Student: How does a small protein grip a surface that mixes greasy side chains with charges and exposed backbone? It has to cover the first without stranding the polar groups away from water. Our target is a STAS/SEC14 domain-containing protein from Flavobacteriaceae, and the binder is a 70-residue minibinder.

Target sequence: MVQKINTDFCELHLYTKYAILKVFENVFYDVEKATIVQRKFQDFFENKPFVLISDRNIKHEVDFKLYKSNTLQNIEGLAIVSANPEERERAVLEQPHFSKSFAFFEKLGDAQNWAEAFFR

Starting binder: SALAEARYRVEMEELAREVARFIEGASPDKAERIRRVLGRHGFKPPSQKKPPIVNKKAILREIREVLESN

Computed backbone of the complex, before any changes:
Amino acid sequence: MVQKINTDFCELHLYTKYAILKVFENVFYDVEKATIVQRKFQDFFENKPFVLISDRNIKHEVDFKLYKSNTLQNIEGLAIVSANPEERERAVLEQPHFSKSFAFFEKLGDAQNWAEAFFR
Amino acid sequence: SALAEARYRVEMEELAREVARFIEGASPDKAERIRRVLGRHGFKPPSQKKPPIVNKKAILREIREVLESN
């Protein structure tokens, strides 16, 4: 892990070519929050492509308007991580809204392995 | 829901068959490149376990790009 950033609503773990987003319990992760996070990614990754891992093992909500916004710039792969079957079902419905590589994992370590191999 | 999951499983089984046909018809070099596309997208053929959740449209676009390349 190269850097860890905390905000009022999430924790970001930044690696060379990927990031882990850990939204806090019961937060509604909307376009405004995603805009704040995008600025953190832009400062760290600049214009370089990267993978985003959305760790959803801590229950929260995500506004699907995110996919219509400019808050996913330079993200070439998106992974959702959860051991909860309900989150898997949401990922099935969510996937069509993301235009690039999308994956779902039950374990964070599997998502990290996928992200590390993504650009090789 | 159970119905949405069942529909998704059918869609992924159809994708797996389509991909297998592309690999079978491709040169060894292109077949390997297609397998790398599948790996980058996390796609594995559906099994008795739950099918992978992947971007079918992006996968098919990238396979077409391989098939059309030199």
């Amino acid at each position: 892990m190269v850097q860890k950033i905390n905000t009022d609503f999430c924790e970001l773990h930044l690696y060379t070519k990927y990031a882990i987003l850990k939204v806090f319990e019961n937060v509604f992760y909307d376009v405004e929050k995603a805009t704040i996070v995008q600025r953190k990614f832009q400062d760290f990754f600049e214009n370089k492509p990267f993978v985003l891992i959305s760790d959803r093992n801590i229950k929260h909500e995500v506004d699907f308007k995110l996919y219509k916004s400019n808050t996913l710039q330079n993200i070439e792969g998106l992974a959702i991580v959860s051991a909860n079957p309900e989150e898997r079902e949401r990922a099935v419905l969510e996937q069509p809204h993301f235009s690039k590589s999308f994956a779902f994992f039950e374990k964070l370590g599997d998502a990290q392995n996928w992200a590390e191999a993504f650009f090789r | 829901s159970a119905l949405a999951e069942a529909r998704y499983r059918v869609e992924m089984e159809e994708l797996a068959r389509e991909v297998a046909r592309f690999i079978e018809g491709a040169s060894p070099d292109k077949a390997e490149r297609i397998r790398r596309v599948l790996g980058r997208h996390g796609f594995k053929p559906p099994s008795q376990k739950k099918p992978p959740i992947v971007n079918k449209k992006a996968i098919l676009r990238e396979i077409r790009e391989v098939l059309e390349s030199n």

Tutor: All the structures and binding effects we discuss are computed, not measured. Each variant makes substitutions in the binder and is compared with the working design, the best one so far.

Student: Binder N55 hydrogen-bonds to target Q95 and the backbone of F98, S99 and K100, while its neighbours V54 and K56 only graze the target. Will V54→M, N55→D and K56→S let the binder engage more strongly?

Tutor: No, less strongly, by prediction. The variant has no reliable placement. Aspartate lacks asparagine's amide hydrogens, so it may be a poor partner for the target's backbone carbonyls.

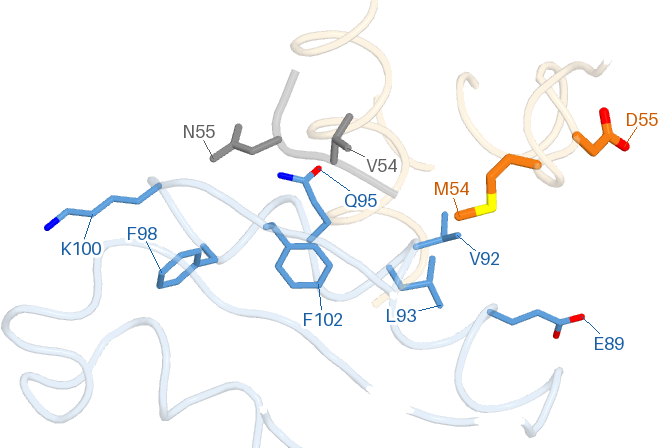
N55→D and V54→M overlaid on the earlier pose near target Q95, F98, K100 and F102, with old side chains gray, new ones orange and target residues blue. Throughout, dashed lines are the polar contacts of just the one model drawn; only those that persist from model to model count as bonds in the text.

Student: The backbone of binder S1 bonds to target E89, and that of R40 to S101 and W114. Loop residue I53 nestles among target R88, A91, V92, Q95, F102 and F104. With S1→D, R40→P and I53→W, would binding suffer?

Tutor: Yes, it is predicted to suffer, and the new contacts are uncertain. Tryptophan may overfill that pocket, and proline could distort the binder's second helix.

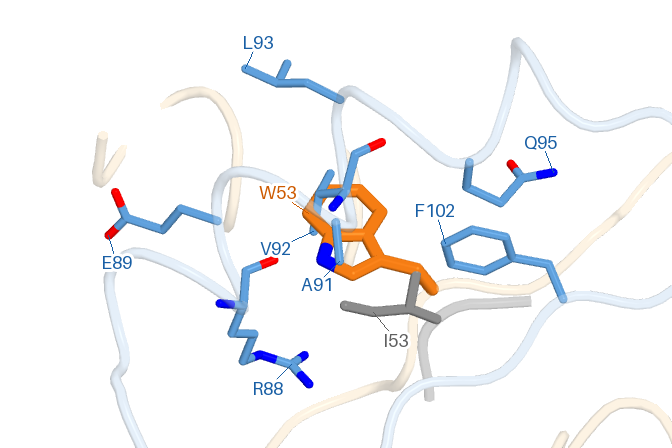
I53→W overlaid on the earlier pose, near target R88, A91, V92, Q95 and F102.

Student: Binder H41 hydrogen-bonds to target S101, and A58 skims S99 and K100. Following H41→M and A58→D, with I53→Y in the pocket, how does the binder compare?

Tutor: It is predicted to bind worse than the working design, with no clear docking position. A lost histidine bond or a bulky ring in the pocket could be responsible.

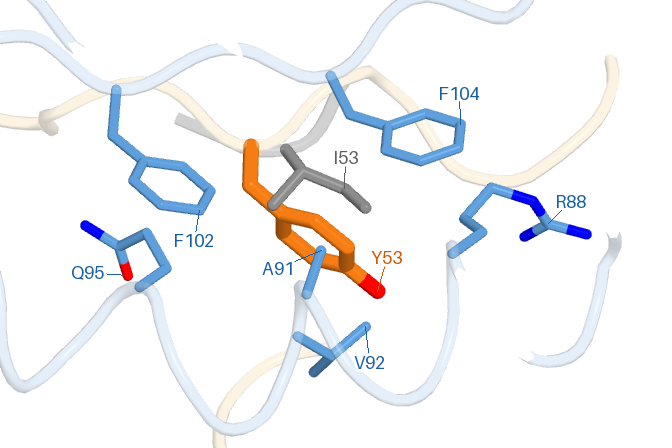
I53→Y among target A91, V92, F102 and F104.

Student: Binder K50 lies against the like-charged target R88, which bonds to the backbone of binder P51. Is the interaction likely to be reinforced by K50→Y, P51→E and, in the pocket, I53→L?

Tutor: No, the prediction is that it is undermined. Without a dependable structure, I can only suggest that leucine's branching fits poorly or that losing proline loosens the loop.

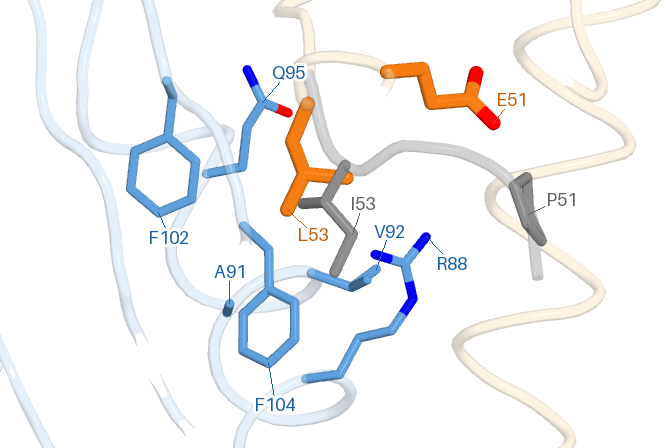
I53→L and P51→E near target R88, V92, Q95 and F104.

Student: Will I53→T alone, in that same pocket, make the binder engage more strongly?

Tutor: No, modelled binding is weaker and the pose unsettled. Threonine is smaller and carries a hydroxyl, which suggests that this largely hydrophobic pocket prefers hydrocarbon.

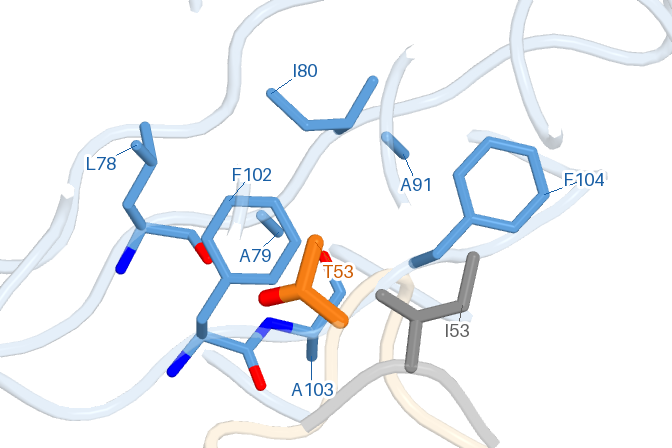
I53→T overlaid on the earlier pose, near target A91, F102, A103 and F104.

Student: Binder R40 also leans on target F118, V54 brushes Q95 and F102, and N55 holds the target's loop. Would R40→K, V54→A and N55→T hurt binding?

Tutor: Yes, computed binding suffers, and no trustworthy complex emerges. Threonine may be too short to reach the loop, while lysine lacks arginine's flat end for lying against a ring.

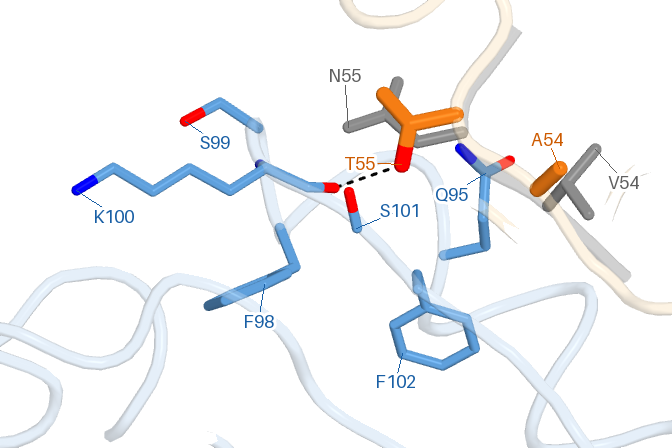
N55→T and V54→A beside target Q95, F98, S99 and K100.

Student: Binder F43 and P52 sit in loops and E68 in the third helix, none in lasting contact with the target. How does the binder compare after F43→Y, P52→A and E68→A?

Tutor: It is predicted to bind better, so all three enter the working design. They still make no lasting contact. Binder A58 now rests on target K100, while N55 loses its hold on Q95 and the S99 backbone. These contacts don't explain the gain.

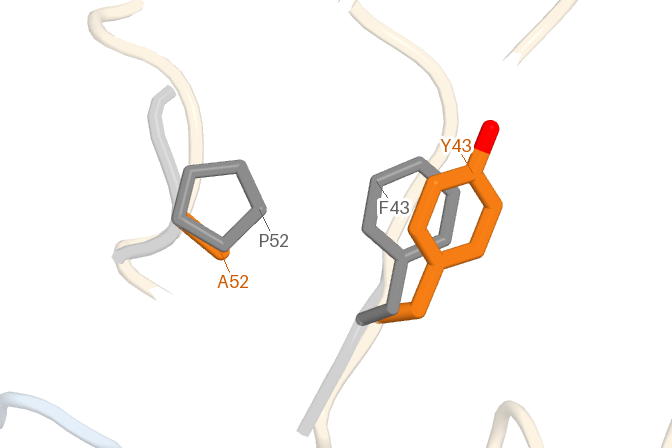
F43→Y and P52→A, with no target residue near enough to draw.

Student: Binder H41 bonds to target S101, K50 adjoins R88, and V54 grazes Q95 and F102. Are H41→F, K50→S and V54→F likely to reinforce the interaction?

Tutor: No, it is expected to be severely undermined. The pose is unresolved, but phenylalanine cannot supply histidine's hydrogen bond, which may contribute.

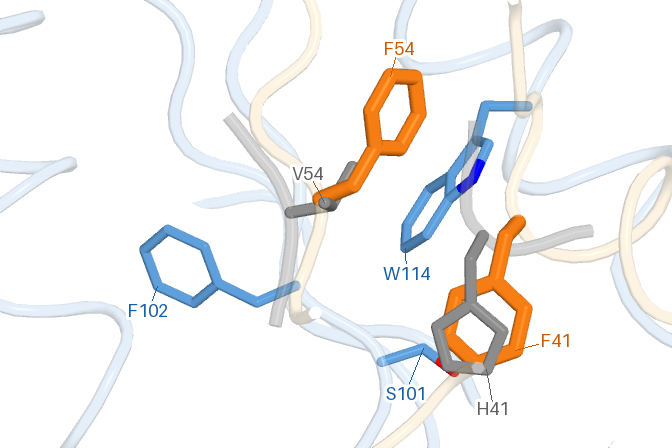
H41→F and V54→F near target S101, F102 and W114.

Student: Binder E5, in the first helix, forms a salt bridge with target R88. R40 meets target W114 and F118, and A58 meets K100. Will E5→D, R40→K and A58→Y strengthen engagement?

Tutor: No, predicted engagement is weaker, with no firm placement. The shorter aspartate may struggle to reach R88, though either companion substitution could matter.

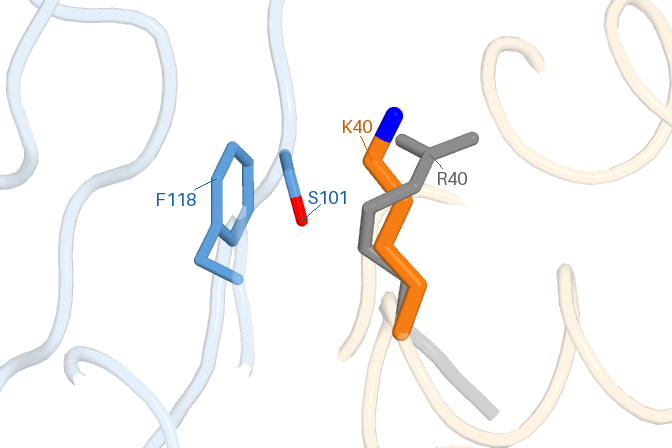
R40→K beside target S101 and F118.

Student: Binder G42, in the loop after the second helix, only just reaches target W114. If G42→A were made, would binding suffer?

Tutor: No, predicted binding actually improves greatly, and A42 is carried forward. It sits against target F105 and W114. The backbones of binder G39 and R40 gain bonds to W114 and S101 respectively. Binder N55 trades the K100 backbone for that of Q95, and A58 leaves K100. The methyl probably fills a small hollow by the rings, and may also steady a backbone that glycine leaves flexible.

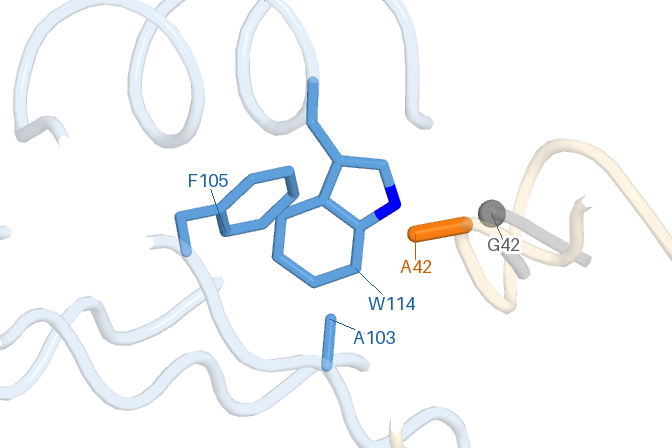
G42→A beside target A103, F105 and W114.

Student: Binder P51 bonds to target R88, I53 fills the pocket, and N55 bonds to the Q95 and F98 backbone. Where do P51→Y, I53→D and N55→Y leave the binder?

Tutor: It is modelled as binding far worse, without a credible pose. Burying aspartate's charge among hydrophobic residues is probably costly, and the tyrosines may add crowding.

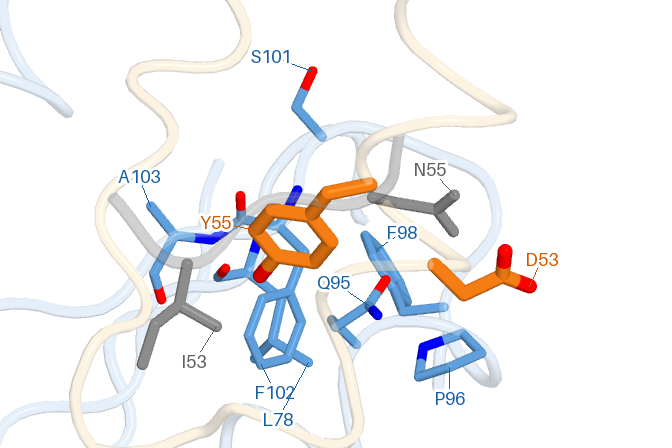
I53→D and N55→Y overlaid on the earlier pose, near target Q95, F98 and F102.

Student: Binder E5 pairs with target R88, R40 meets S101, W114 and F118, and N55 bonds to target backbone. Is the interaction likely to be reinforced by E5→A, R40→L and N55→I?

Tutor: No, it is predicted to be greatly undermined. The geometry is uncertain, but alanine cannot form the salt bridge, nor isoleucine the amide's bonds, so polar partners may go unsatisfied.

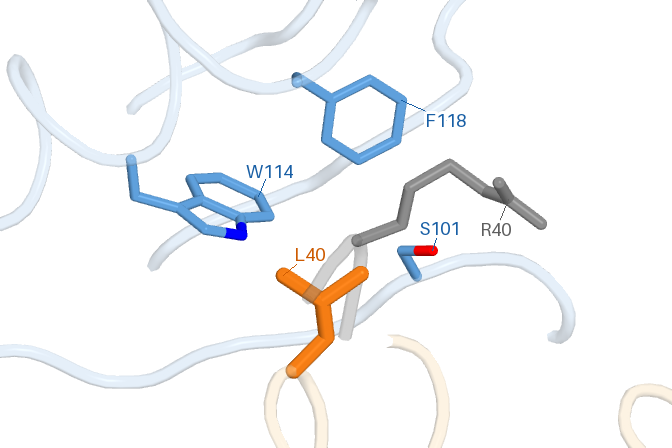
R40→L overlaid on the earlier pose, near target S101, W114 and F118.

Student: Binder H41 bonds to target S101, while V54 and A58 lightly touch the stretch from Q95 to F102. Will H41→N, V54→K and A58→E give stronger engagement?

Tutor: No, much weaker in the prediction, which cannot place the binder with confidence. Asparagine may not match histidine's reach, and the new charges could also interfere.

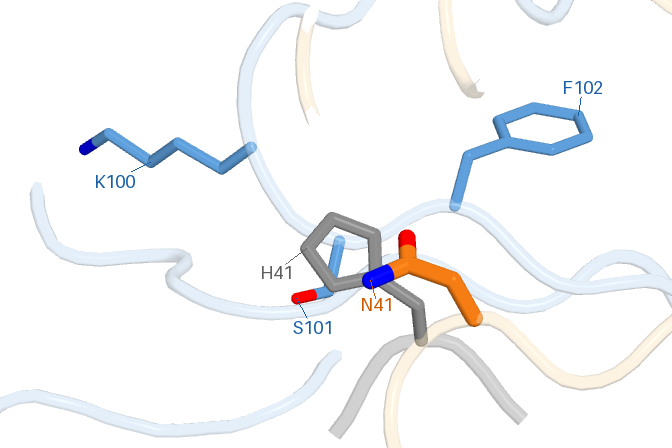
H41→N overlaid on the earlier pose, near target K100, S101 and F102.

Student: Binder A42 touches target F105 and W114, K50 adjoins R88, and E18 has no stable contact. Would binding suffer with E18→K, A42→G and K50→R?

Tutor: Yes, predicted binding suffers heavily. R50 gains a salt bridge to target E106, and some hydrogen bonds appear elsewhere, but G42 loses the rings, and the binder's G39 and R40 lose their respective bonds to W114 and S101. Removing the methyl probably outweighs the gains.

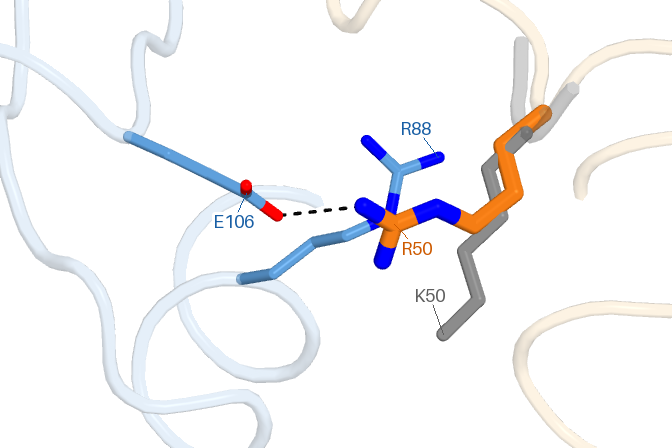
K50→R with target R88 and E106.

Student: The backbone of binder G39 bonds to target W114. Following G39→R, again with A42→G by the rings and K50→R by R88, how does the binder compare?

Tutor: It is computed to bind far worse. The bridge to target E106 appears again, but R39 has no persistent contact, G42 only grazes W114, and R40 loses S101. Again the missing methyl is a likely cause.

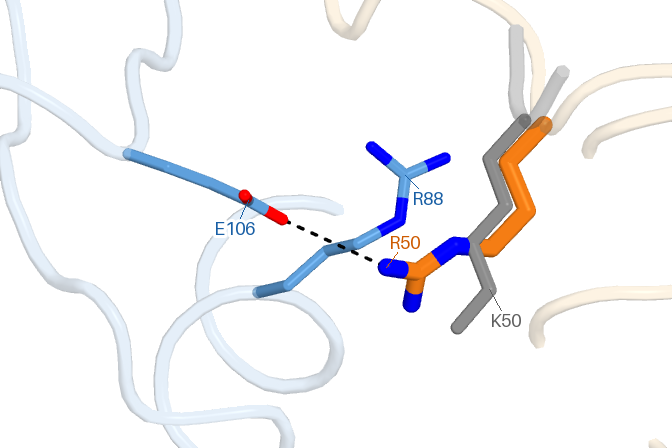
K50→R beside target R88 and E106.

Student: Binder P45 lies in a loop with no regular target contact. Is P45→Y likely to reinforce the interaction?

Tutor: No, it is predicted to stay about as it is, so P45 remains. Tyrosine finds no steady partner either, presumably because it lies outside the interface.

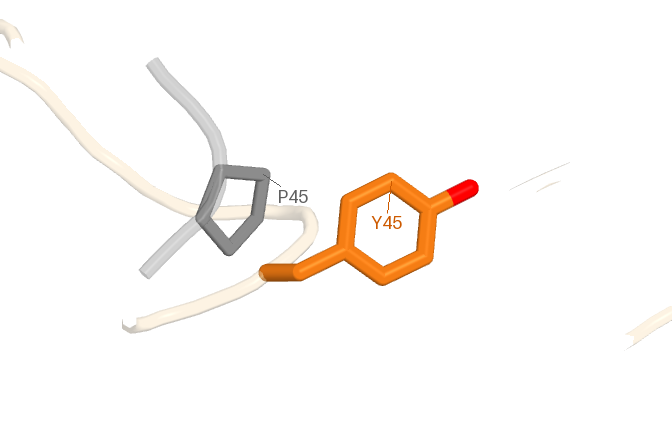
P45→Y, with no target residue close enough to show.

Student: Binder H41 bonds to target S101, A42 meets the two rings, and Q48 has no settled contact. Will H41→F, A42→S and Q48→S let it engage more strongly?

Tutor: No, far less strongly, as modelled. F41 lies against target K100 and S101 without the hydrogen bond, and S42 keeps W114 but loses F105. Either loss could matter, despite a new contact between binder Y8 and target Q95.

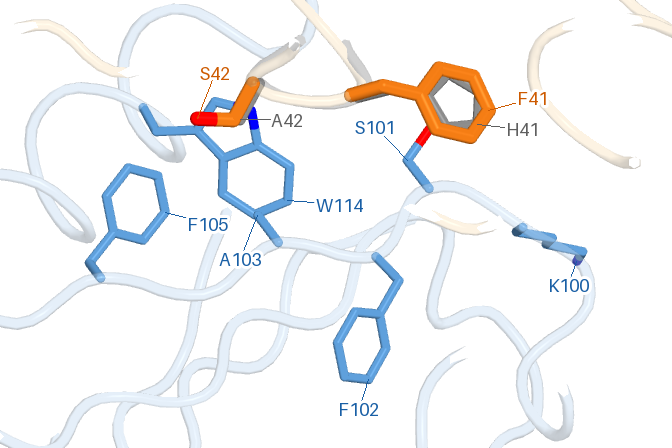
H41→F and A42→S near target K100, S101, F105 and W114.

Student: If A42→L alone were made, next to target F105 and W114, would binding suffer?

Tutor: Yes, predicted binding falls sharply, and no convincing pose remains. The hollow apparently has room for a methyl but not for leucine.

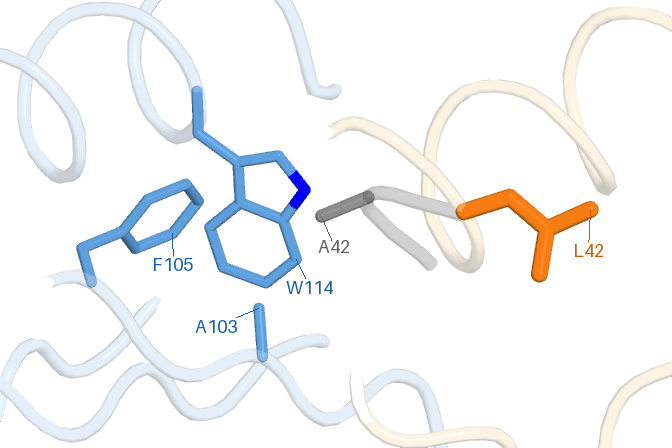
A42→L beside target A103, F105 and W114.

Student: In the binder's second helix, D29 makes no sustained contact and G39 bonds to target W114, while I53 occupies the pocket. How does the binder compare following D29→E, G39→A and I53→V?

Tutor: It is predicted to bind better, and all three are kept. V53 touches the same pocket residues, A39 retains the backbone bond, and E29 still lacks a partner. Valine may fit more comfortably, or alanine and glutamate may stabilize the helix, but no variant separates these effects.

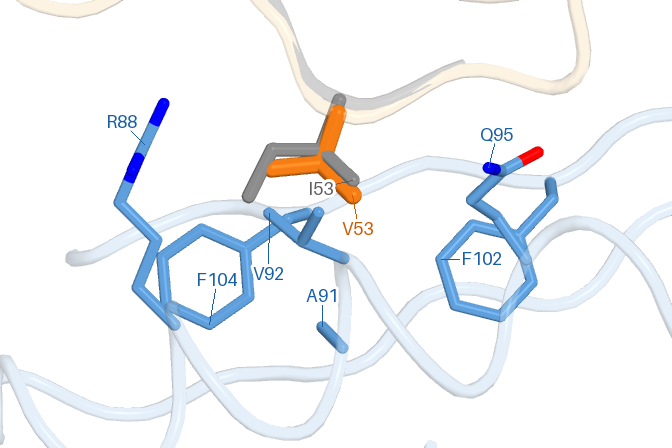
I53→V among target R88, A91, V92, Q95, F102 and F104.

Student: Which design comes out best overall?

Tutor: That one, with a confidently modelled interface and far better predicted binding than the start. It carries D29→E, G39→A, G42→A, F43→Y, P52→A, I53→V and E68→A.

Final binder: SALAEARYRVEMEELAREVARFIEGASPEKAERIRRVLARHAYKPPSQKKPAVVNKKAILREIREVLASN

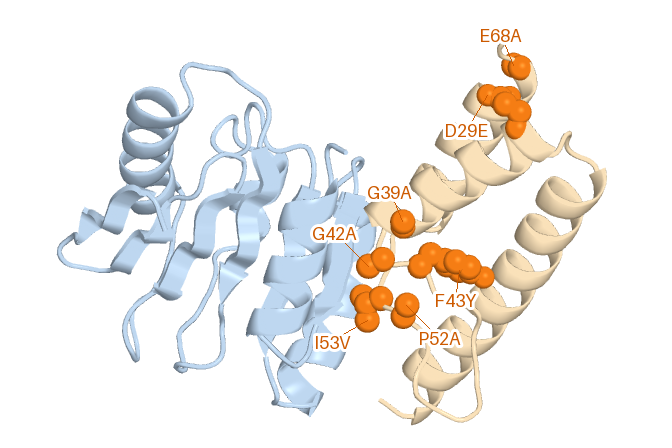
The whole final complex, with the target pale blue, the binder pale orange and side chains that differ from the start as orange spheres.

Student: So what does this target want from a binder?

Tutor: The predictions favor compact hydrophobic side chains at two binder positions. The clearest is alanine at 42, against target W114, where both glycine and leucine do far worse. The other is valine or isoleucine at 53, in the pocket lined by target A91, V92, F102 and F104.

Around these, the favored design keeps a polar framework. Binder E5 and the P51 backbone hold target R88, H41 bonds to S101, and the backbone at 39 and 40 bonds to W114. Binder N55 reaches the target backbone at Q95 and F98, and R61 reaches it at S99. Binder Y8 and R40 also cover target V92 and F118.

The predictions discourage polar or bulky residues at 42 and 53, and replacement of E5, R40, H41 or N55, although much of that evidence comes from combined substitutions. They favor a close fit in the small hollows, whose loss an added salt bridge at the edge does not appear to repay.